The target is a CENP-V/GFA domain-containing protein from a marine metagenome: MEKSKKLKTDPHINLGSCLCGSVRFEISGAMSNIIFCHCTQCRKSTGNFVASVSVEKKYFNLIQDNKLKWYASSDEAERGFCSTCGSNLFWKPKQASYICVWAGSIDEPNDLKGEAHIFTAFAGNYYSIEDGLPQFEHDYPE

The starting antibody Fv, with its heavy chain (HC) and light chain (LC) each numbered sequentially, is: VH: QVQLVQSGAEVKKPGSSVKVSCKASGGSFSKGLLGYSWVRQAPGQGLEWMGGILPFPGFANYAQKFQGRVTITADESTSTAYMELSSLRSEDTAVYYCARAEKFTALKVWGQGTTVTVSS VL: DIQMTQSPSSVSTSVGDRVTITCRASQDIYKQLAWYQQKPGKAPKLLIYDATKLQSGVPSRFSGSGSGTDFTLTISTLQPEDFATYYCQQYLKYPWTFGGGTKVDIK

This is the structural model for those sequences.
């Protein structure tokens, strides 16, 4: 579970895209702070830990999606990617009101900031976490 | 500053093809995810976006009107983008511009234009 | 596709006048809109990007306003060199599209 508990209360419109632009989206409400997820699925699917931003589904809108595909990574969630350029973009739990967007797909400038690292028990052996943010070996505490 | 220099004017017969080049000089060709658009303007008419390309990874997108007749390519080694329009007809008589921008930004740099005349 | 509708198609005006040109998008394009100036025989020149931001080297008498679907280019005090055709363009999603243009002529 990659949802931040600390949502911003000052929403504004943010746009985003995949590398090639064939997937375009809008976020019309509050974005969470970034939760860095080091789980094995995130590392295998993206090539490293991910910078995850949680957004209520009602604020998430696909502007252009004809190349967007979904991979059912578990019974409970699917991962969205661009079939043209391969960009990994989204993690969508089926039973939750939120969707996770990978921060690198969100257009700059934006006000995103890191909050914490989760699933550090599965962190790669090729990097160190030295940013001083809280680290949790498993999911984010309630 | 970067300049976009296009190939020279062409006179073509109906049914033939034309390939216009657009060379970037004085700066990077593809740094910062630069995209190259092709925009045409028939005599006395407005601007019409035909399509564009991100040279890396080579993704091209086309306006529906030109799908199937236009091919847009890029050559990193020569810093040159190309637009080829096939099955020419008199309505394709126009000035063809190349222009570039970072993805989803405004077109800051424009080539000088290439006049293509299609006549029998 | 996002249709961009400009009005008026032409305007006859005098040096010193205030000129207002409008552009309407067929759907919300947020601020992903540019304005270009084109003189006869020349390539277009970028004036305004992101709906309201003045491109470097463009005189401050040019301004852009609006967001969403309705946008305006204003020339506060028209100069002789401002007689040209002006185009809006959206870059929210592919295919990118231009407005039909507004010709600003001397009266």
């Amino acid at each position: 579970m990659e949802k931040s508990k600390k949502l911003k209360t000052d929403p504004h419109i943010n746009l985003g895209s995949c590398l090639c632009g064939s997937v375009r989206f809008e976020i019309s409400g509050a974005m969470s702070n970034i939760i860095f997820c080091h789980c094995t699925q995130c590392r295998k699917s993206t090539g490293n830990f991910v910078a995850s931003v949680s957004v209520e589904k009602k604020y998430f809108n696909l502007i252009q999606d004809n190349k967007l595909k979904w991979y059912a990574s578990s019974d409970e969630a699917e991962r969205g990617f661009c079939s043209t350029c391969g960009s990994n973009l989204f993690w969508k739990p089926k039973q939750a009101s939120y969707i996770c967007v990978w921060a690198g797909s969100i257009d700059e400038p934006n006000d995103l900031k890191g909050e914490a690292h989760i699933f550090t028990a599965f962190a790669g052996n090729y990097y160190s976490i030295e940013d001083g943010l809280p680290q949790f070996e498993h999911d984010y505490p309630e | 500053q970067v300049q976009l220099v296009q190939s020279g004017a062409e006179v073509k017969k109906p049914g033939s093809s034309v390939k216009v080049s657009c060379k970037a000089s004085g700066g990077s060709f593809s740094k910062g995810l630069l995209g190259y658009s092709w925009v045409r303007q028939a005599p006395g008419q407005g601007l019409e976006w035909m399509g564009g390309i991100l040279p890396f990874p080579g993704f091209a997108n086309y306006a529906q009107k030109f799908q199937g007749r236009v091919t847009i390519t890029a050559d990193e080694s020569t810093s040159t983008a190309y637009m080829e329009l096939s099955s020419l007809r008199s309505e394709d008589t126009a000035v063809y511009y190349c222009a570039r921008a970072e993805k989803f930004t405004a077109l800051k740099v424009w080539g000088q234009g290439t006049t293509v005349t299609v006549s029998s | 596709d996002i249709q961009m509708t400009q009005s008026p198609s032409s305007v006859s005006t005098s040096v010193g006048d205030r000129v207002t040109i409008t552009c309407r998008a067929s759907q919300d394009i947020y601020k992903q809109l540019a304005w270009y100036q084109q003189k006869p025989g020349k390539a277009p020149k970028l004036l305004i990007y992101d709906a309201t931001k003045l491109q470097s080297g463009v005189p401050s008498r040019f301004s852009g306003s609006g967001s969403g679907t309705d946008f305006t280019l204003t020339i506060s005090t028209l100069q002789p060199e401002d007689f040209a055709t002006y185009y809006c363009q959206q870059y929210l999603k592919y295919p990118w599209t231009f407005g039909g243009g507004t010709k600003v002529d001397i009266k």

Nothing here has been measured, and every structure and every effect on binding is a computed prediction.

LC Q32 rests against target L15. True or false: the LC Q32Y variant is predicted to bind less tightly than the starting design? True. The tyrosine variant has no reliable modelled pose, so its contacts cannot tell us why. The starting design remains the current lead.

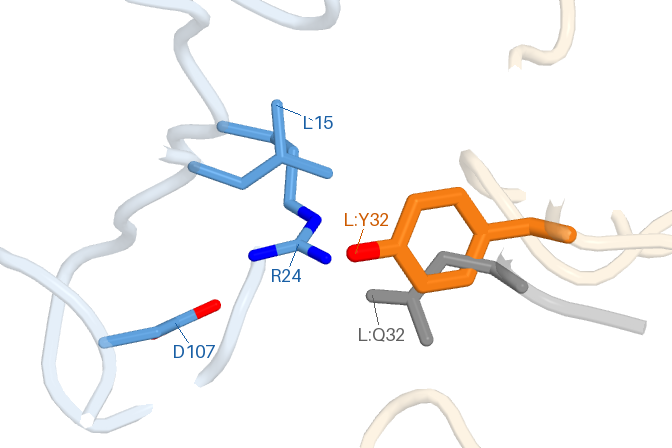
LC Q32Y beside target L15, R24 and D107, with the old side chain in gray, the new one in orange and target residues in blue. Throughout, dashed lines are the polar contacts of just the one model drawn; the text goes by what most predictions agree on, which may be fewer bonds.

LC Y94 lies against target G21, and its backbone hydrogen-bonds to target Q64. Should you prioritize LC Y94A when choosing binders to make? No, predicted binding falls sharply, and the complex can no longer be placed with confidence. Alanine could still make a backbone bond, so the missing ring is the likelier cause. Glycine leaves an open patch of main chain that a broad side chain can cover.

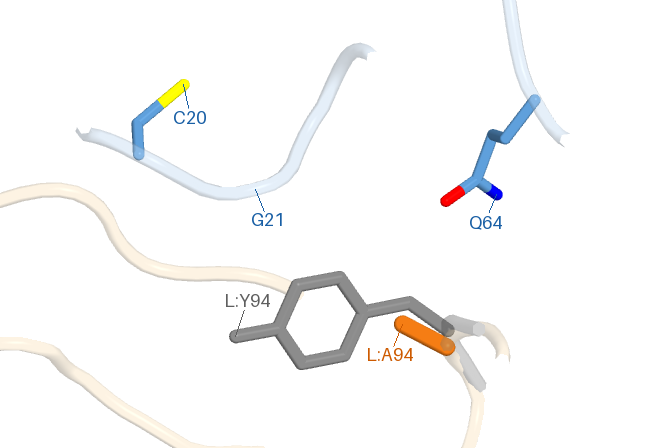
LC Y94A, overlaid on the earlier pose, with target C20, G21 and Q64.

LC Y30 touches target I13, L15 and E26, and hydrogen-bonds to that glutamate. Is LC Y30K likely to harm binding? No, the prediction is about neutral. Lysine forms a salt bridge with E26 but gives up I13 and L15, so the charge pair may simply offset the lost hydrophobic contact. The current lead keeps its tyrosine.

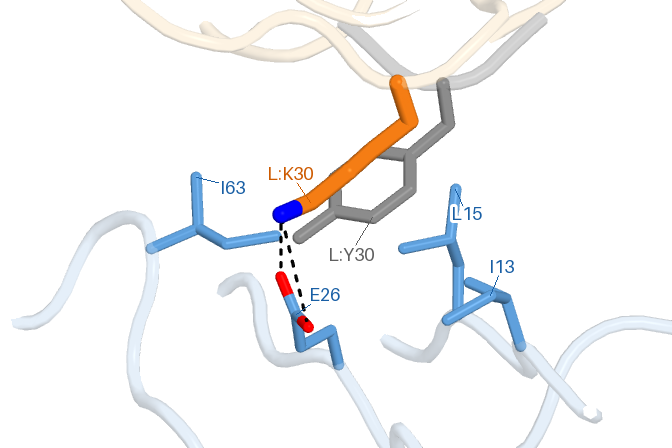
LC Y30K with target I13, L15, E26 and I63.

HC L54 sits against target C20, while LC Y94 covers target G21 and bonds to Q64. Would you expect HC L54M + LC Y94L to loosen the binder's hold? Yes, the modelled hold loosens, and no dependable pose emerges. Leucine may be a poor substitute for the flat ring, which would fit the alanine result, but the methionine could share the blame. Neither is kept.

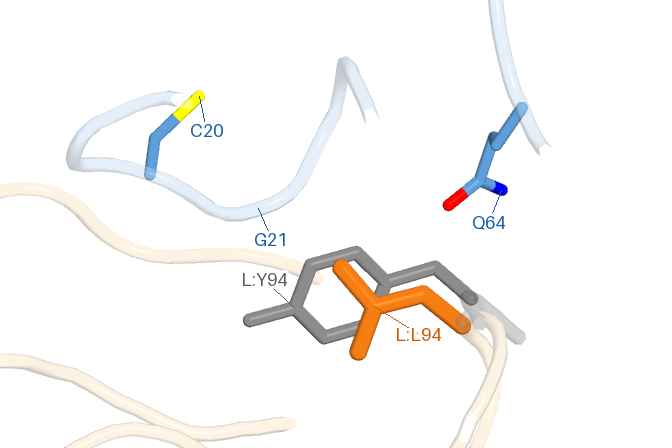
LC Y94L with target C20, G21 and Q64.

Now take HC L54M + HC F104Q, which changes the same leucine on target C20 and a phenylalanine spanning target S17, G21 and R24. Is it harmful or helpful? Very harmful, by prediction, and it is dropped. The pose becomes uncertain. A flexible, polar glutamine probably cannot replace a ring lying across glycine and arginine, although neither mutation is tested alone.

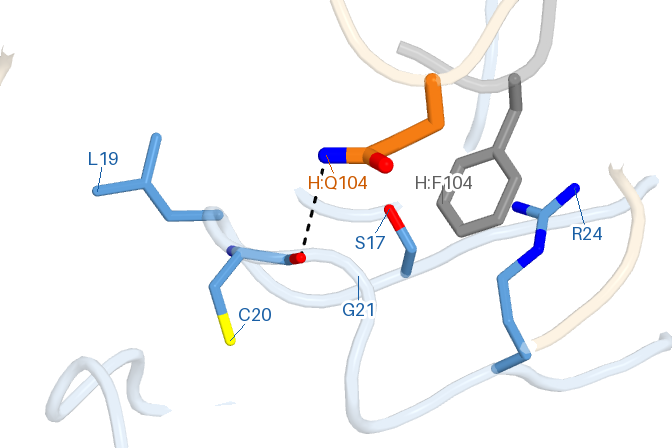
HC F104Q with target S17, L19, C20, G21 and R24.

HC K103 hydrogen-bonds to target S17 and the backbone of C18 and L19, and LC K93 leans on target I63 and Q64. True or false: HC K103L + LC K93I is predicted to bind less tightly than the current lead? False. It is predicted to bind more tightly, and becomes the current lead.

HC L103 loses those hydrogen bonds and only grazes the target loop from C18 to G21. LC I93 keeps both neighbours and adds target R24. Isoleucine may fit that surface more snugly, and lysine's bonds may not have repaid the cost of taking a charge out of water. The pair has to share the credit.

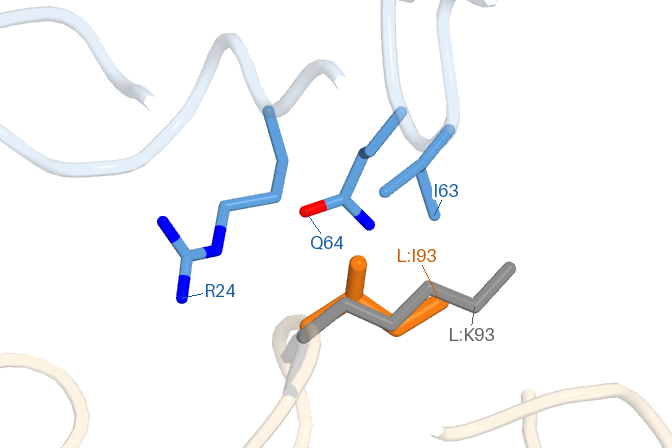
LC K93I with target R24, I63 and Q64.

HC P57 touches target L19, and LC L92 touches target I63 while its backbone bonds to R24. Does HC P57M + LC L92F deserve priority? There is no particular reason, as predicted binding hardly moves and the current lead stands. Methionine adds target C20, which HC L103 now also presses against. Phenylalanine adds packing with target L15 and R24, but LC Q32 loses L15. The larger side chains may be redistributing contact more than improving it.

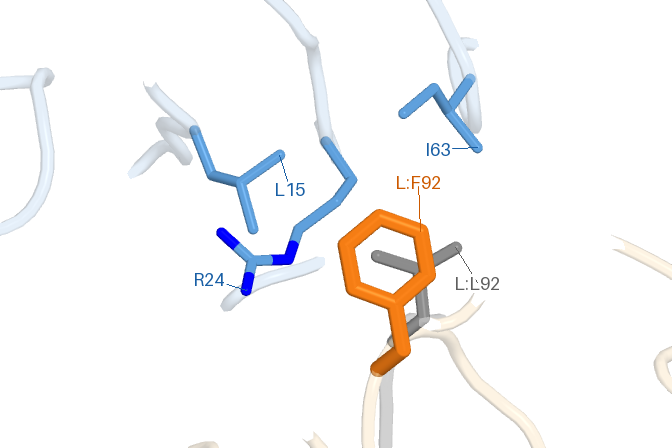
LC L92F with target L15, R24 and I63.

HC L103 skims the target's C18 to G21 loop, and HC F104 lies across target S17, G21 and R24. Is HC L103Y + HC F104Y likely to be harmful? Yes, predicted binding suffers badly, and the pair is discarded. There is no trustworthy pose to inspect. A ring at 103 might crowd the loop, or the added hydroxyl at 104 might be buried without a partner.

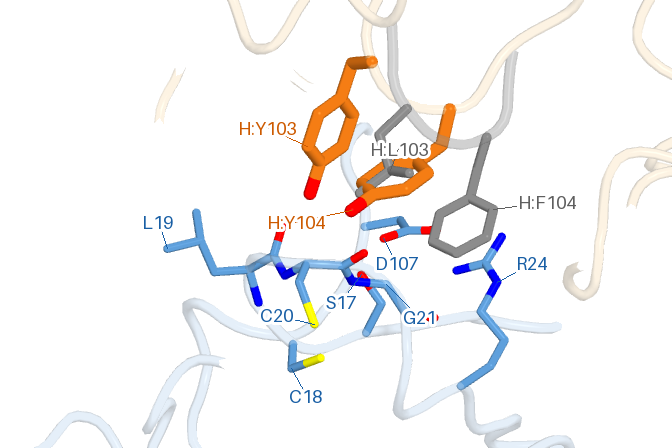
HC L103Y + HC F104Y, overlaid on the earlier pose, with target S17 through G21, R24 and D107.

LC I93 nestles against target R24, I63 and Q64. Would you expect LC I93L to loosen the hold? Yes, the computed hold weakens, so isoleucine stays. Leucine touches the same residues, but contacts shift elsewhere. HC L54 leaves target C20, HC F59 trades target T84 for L19, and LC Y94 loses its backbone bond to target Q64. Moving a side chain's branch point seems enough to change how the whole Fv sits.

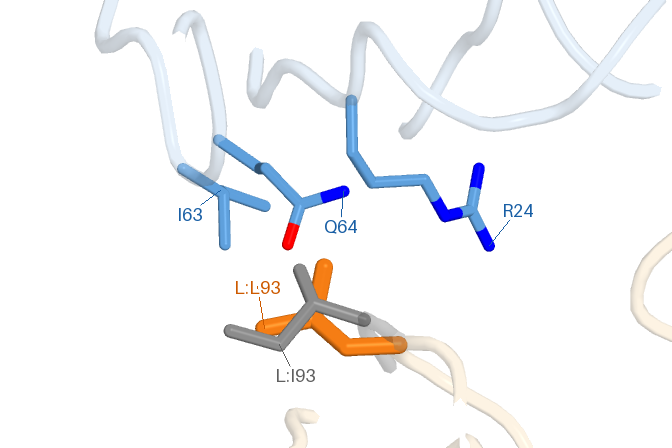
LC I93L with target R24, I63 and Q64.

HC G35 has no consistent contact with the target, and LC Q32 rests on target L15. Is HC G35M + LC Q32Y harmful or helpful? Helpful, according to the prediction, and this variant becomes the current lead.

LC Y32 keeps L15 and hydrogen-bonds to target R24 and D107, while LC Y94 gains target S22. HC M35 still makes no lasting target contact. Recall that LC Q32Y alone did worse in the starting design. The tyrosine may need support from the methionine, or from the earlier mutations at HC 103 and LC 93, and these variants cannot separate the possibilities.

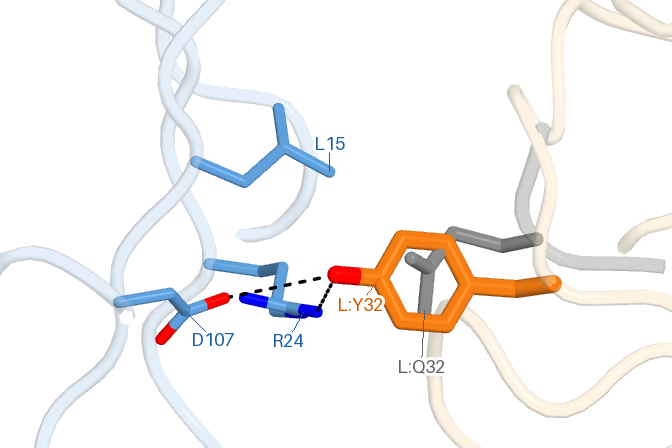
LC Q32Y with target L15, R24 and D107.

LC L92 now meets the target through its backbone bond to R24. True or false: LC L92Y is predicted to bind less tightly than the current lead? True, and by a wide margin, so leucine stays. No convincing pose remains. Phenylalanine was tolerated here in an earlier pair, so ring size alone is a weak explanation. The hydroxyl, or crowding with the newly added LC Y32, could be responsible.

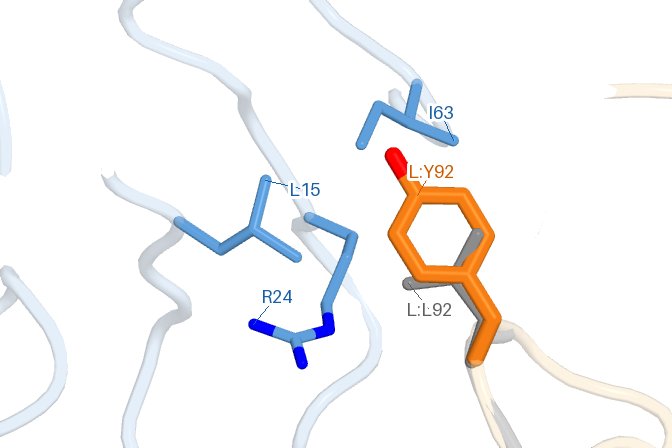
LC L92Y, overlaid on the earlier pose, with target L15, R24 and I63.

LC Y30 covers target I13, L15 and E26, bonding to the last, and LC I93 meets target R24, I63 and Q64. Should LC Y30K + LC I93T move up your list? No, move it down, because predicted binding drops steeply. Lysine retains only E26, through a salt bridge. Threonine keeps isoleucine's neighbours, but LC Y32 loses its bond to target D107. Thinning the hydrophobic contact at both positions may cost more than the charge pair returns.

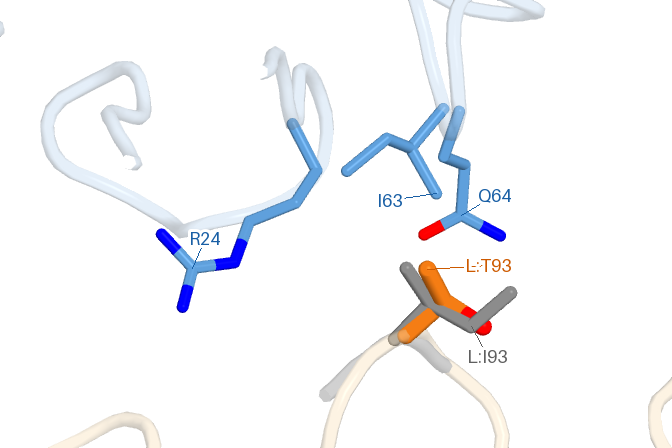
LC I93T with target R24, I63 and Q64.

From the same lead, with that tyrosine and isoleucine making the same contacts, is LC Y30K + LC I93Q likely to do harm? Yes, the predicted loss is again large, and the lead is unchanged. Lysine pairs with target E26 but abandons I13 and L15, glutamine loses target R24, and the bond from LC Y32 to target D107 disappears again. Since LC Y30K was neutral earlier, suspicion falls on a polar residue at 93, though the lysine may also cost more in this background.

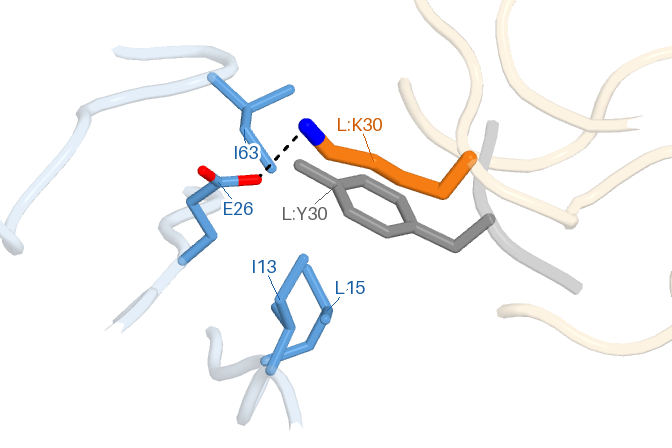
LC Y30K with target I13, L15, E26 and I63.

HC P57, in CDR-H2, touches only target L19. Would you expect HC P57I to loosen the hold? No, the modelled hold tightens, making this the current lead. Isoleucine keeps L19 and extends to target C20, a good match for two nonpolar side chains. Methionine reached both as well, without a gain when paired with LC L92F, so isoleucine's compact, branched shape may matter beyond its reach.

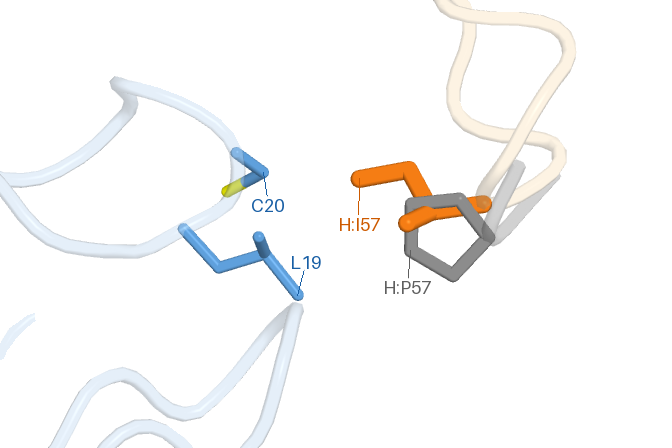
HC P57I with target L19 and C20.

HC L33 lies against target L19. LC Y94 now covers target G21 and S22, hydrogen-bonds to the backbone of C20, and uses its own backbone to bond to Q64. Is HC L33F + LC Y94R harmful or helpful? Harmful, the prediction suggests, and it is not carried forward. Phenylalanine keeps L19, and arginine keeps both hydrogen bonds but no longer covers G21 and S22. That points again to the tyrosine ring, although a cost from HC L33F cannot be excluded.

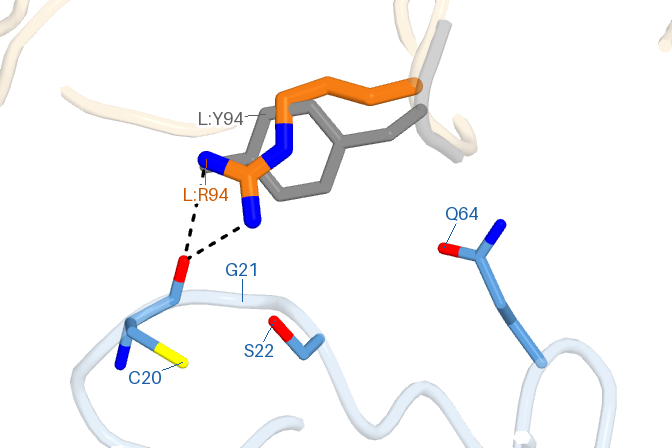
LC Y94R with target C20, G21, S22 and Q64.

The best design overall carries HC G35M + HC P57I + HC K103L + LC Q32Y + LC K93I and is predicted to bind far better than the start: VH: QVQLVQSGAEVKKPGSSVKVSCKASGGSFSKGLLMYSWVRQAPGQGLEWMGGILPFIGFANYAQKFQGRVTITADESTSTAYMELSSLRSEDTAVYYCARAELFTALKVWGQGTTVTVSS VL: DIQMTQSPSSVSTSVGDRVTITCRASQDIYKYLAWYQQKPGKAPKLLIYDATKLQSGVPSRFSGSGSGTDFTLTISTLQPEDFATYYCQQYLIYPWTFGGGTKVDIK

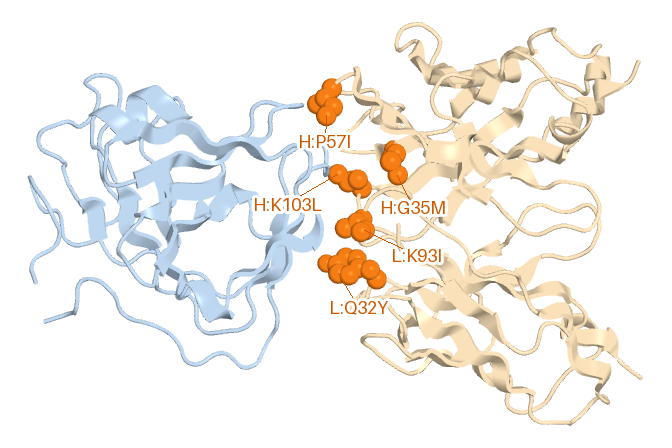
The final complex, with the target in pale blue, the binder in pale orange and side chains that differ from the start as orange spheres.

So what does this target want from a binder? The predictions favor a hydrophobic cradle for target L19 and C20, built from HC L33, L54, I57 and F59, the last also reaching target T84. They favor rings over target G21, with phenylalanine at HC 104 and tyrosine at LC 94. Along the target's strands, they favor isoleucine at LC 93 against R24, I63 and Q64, beside a leucine at LC 92 whose backbone bonds to R24. Tyrosines at LC 30 and 32 cover target L15 and bond to E26 and R24 respectively, although LC Y32 succeeds only alongside other mutations. HC L103 and M35 arrive in improving pairs, but their own contributions are unknown.

The predictions disfavor tyrosine at LC 92, leucine at LC 93, and the pairs that put lysine at LC 30 with a polar residue at LC 93. Every variant that replaces LC Y94 or HC F104 also fares worse, though most carry a second mutation. On the whole, they favor preserving close nonpolar and aromatic packing, and show no gain from trading it for a charge.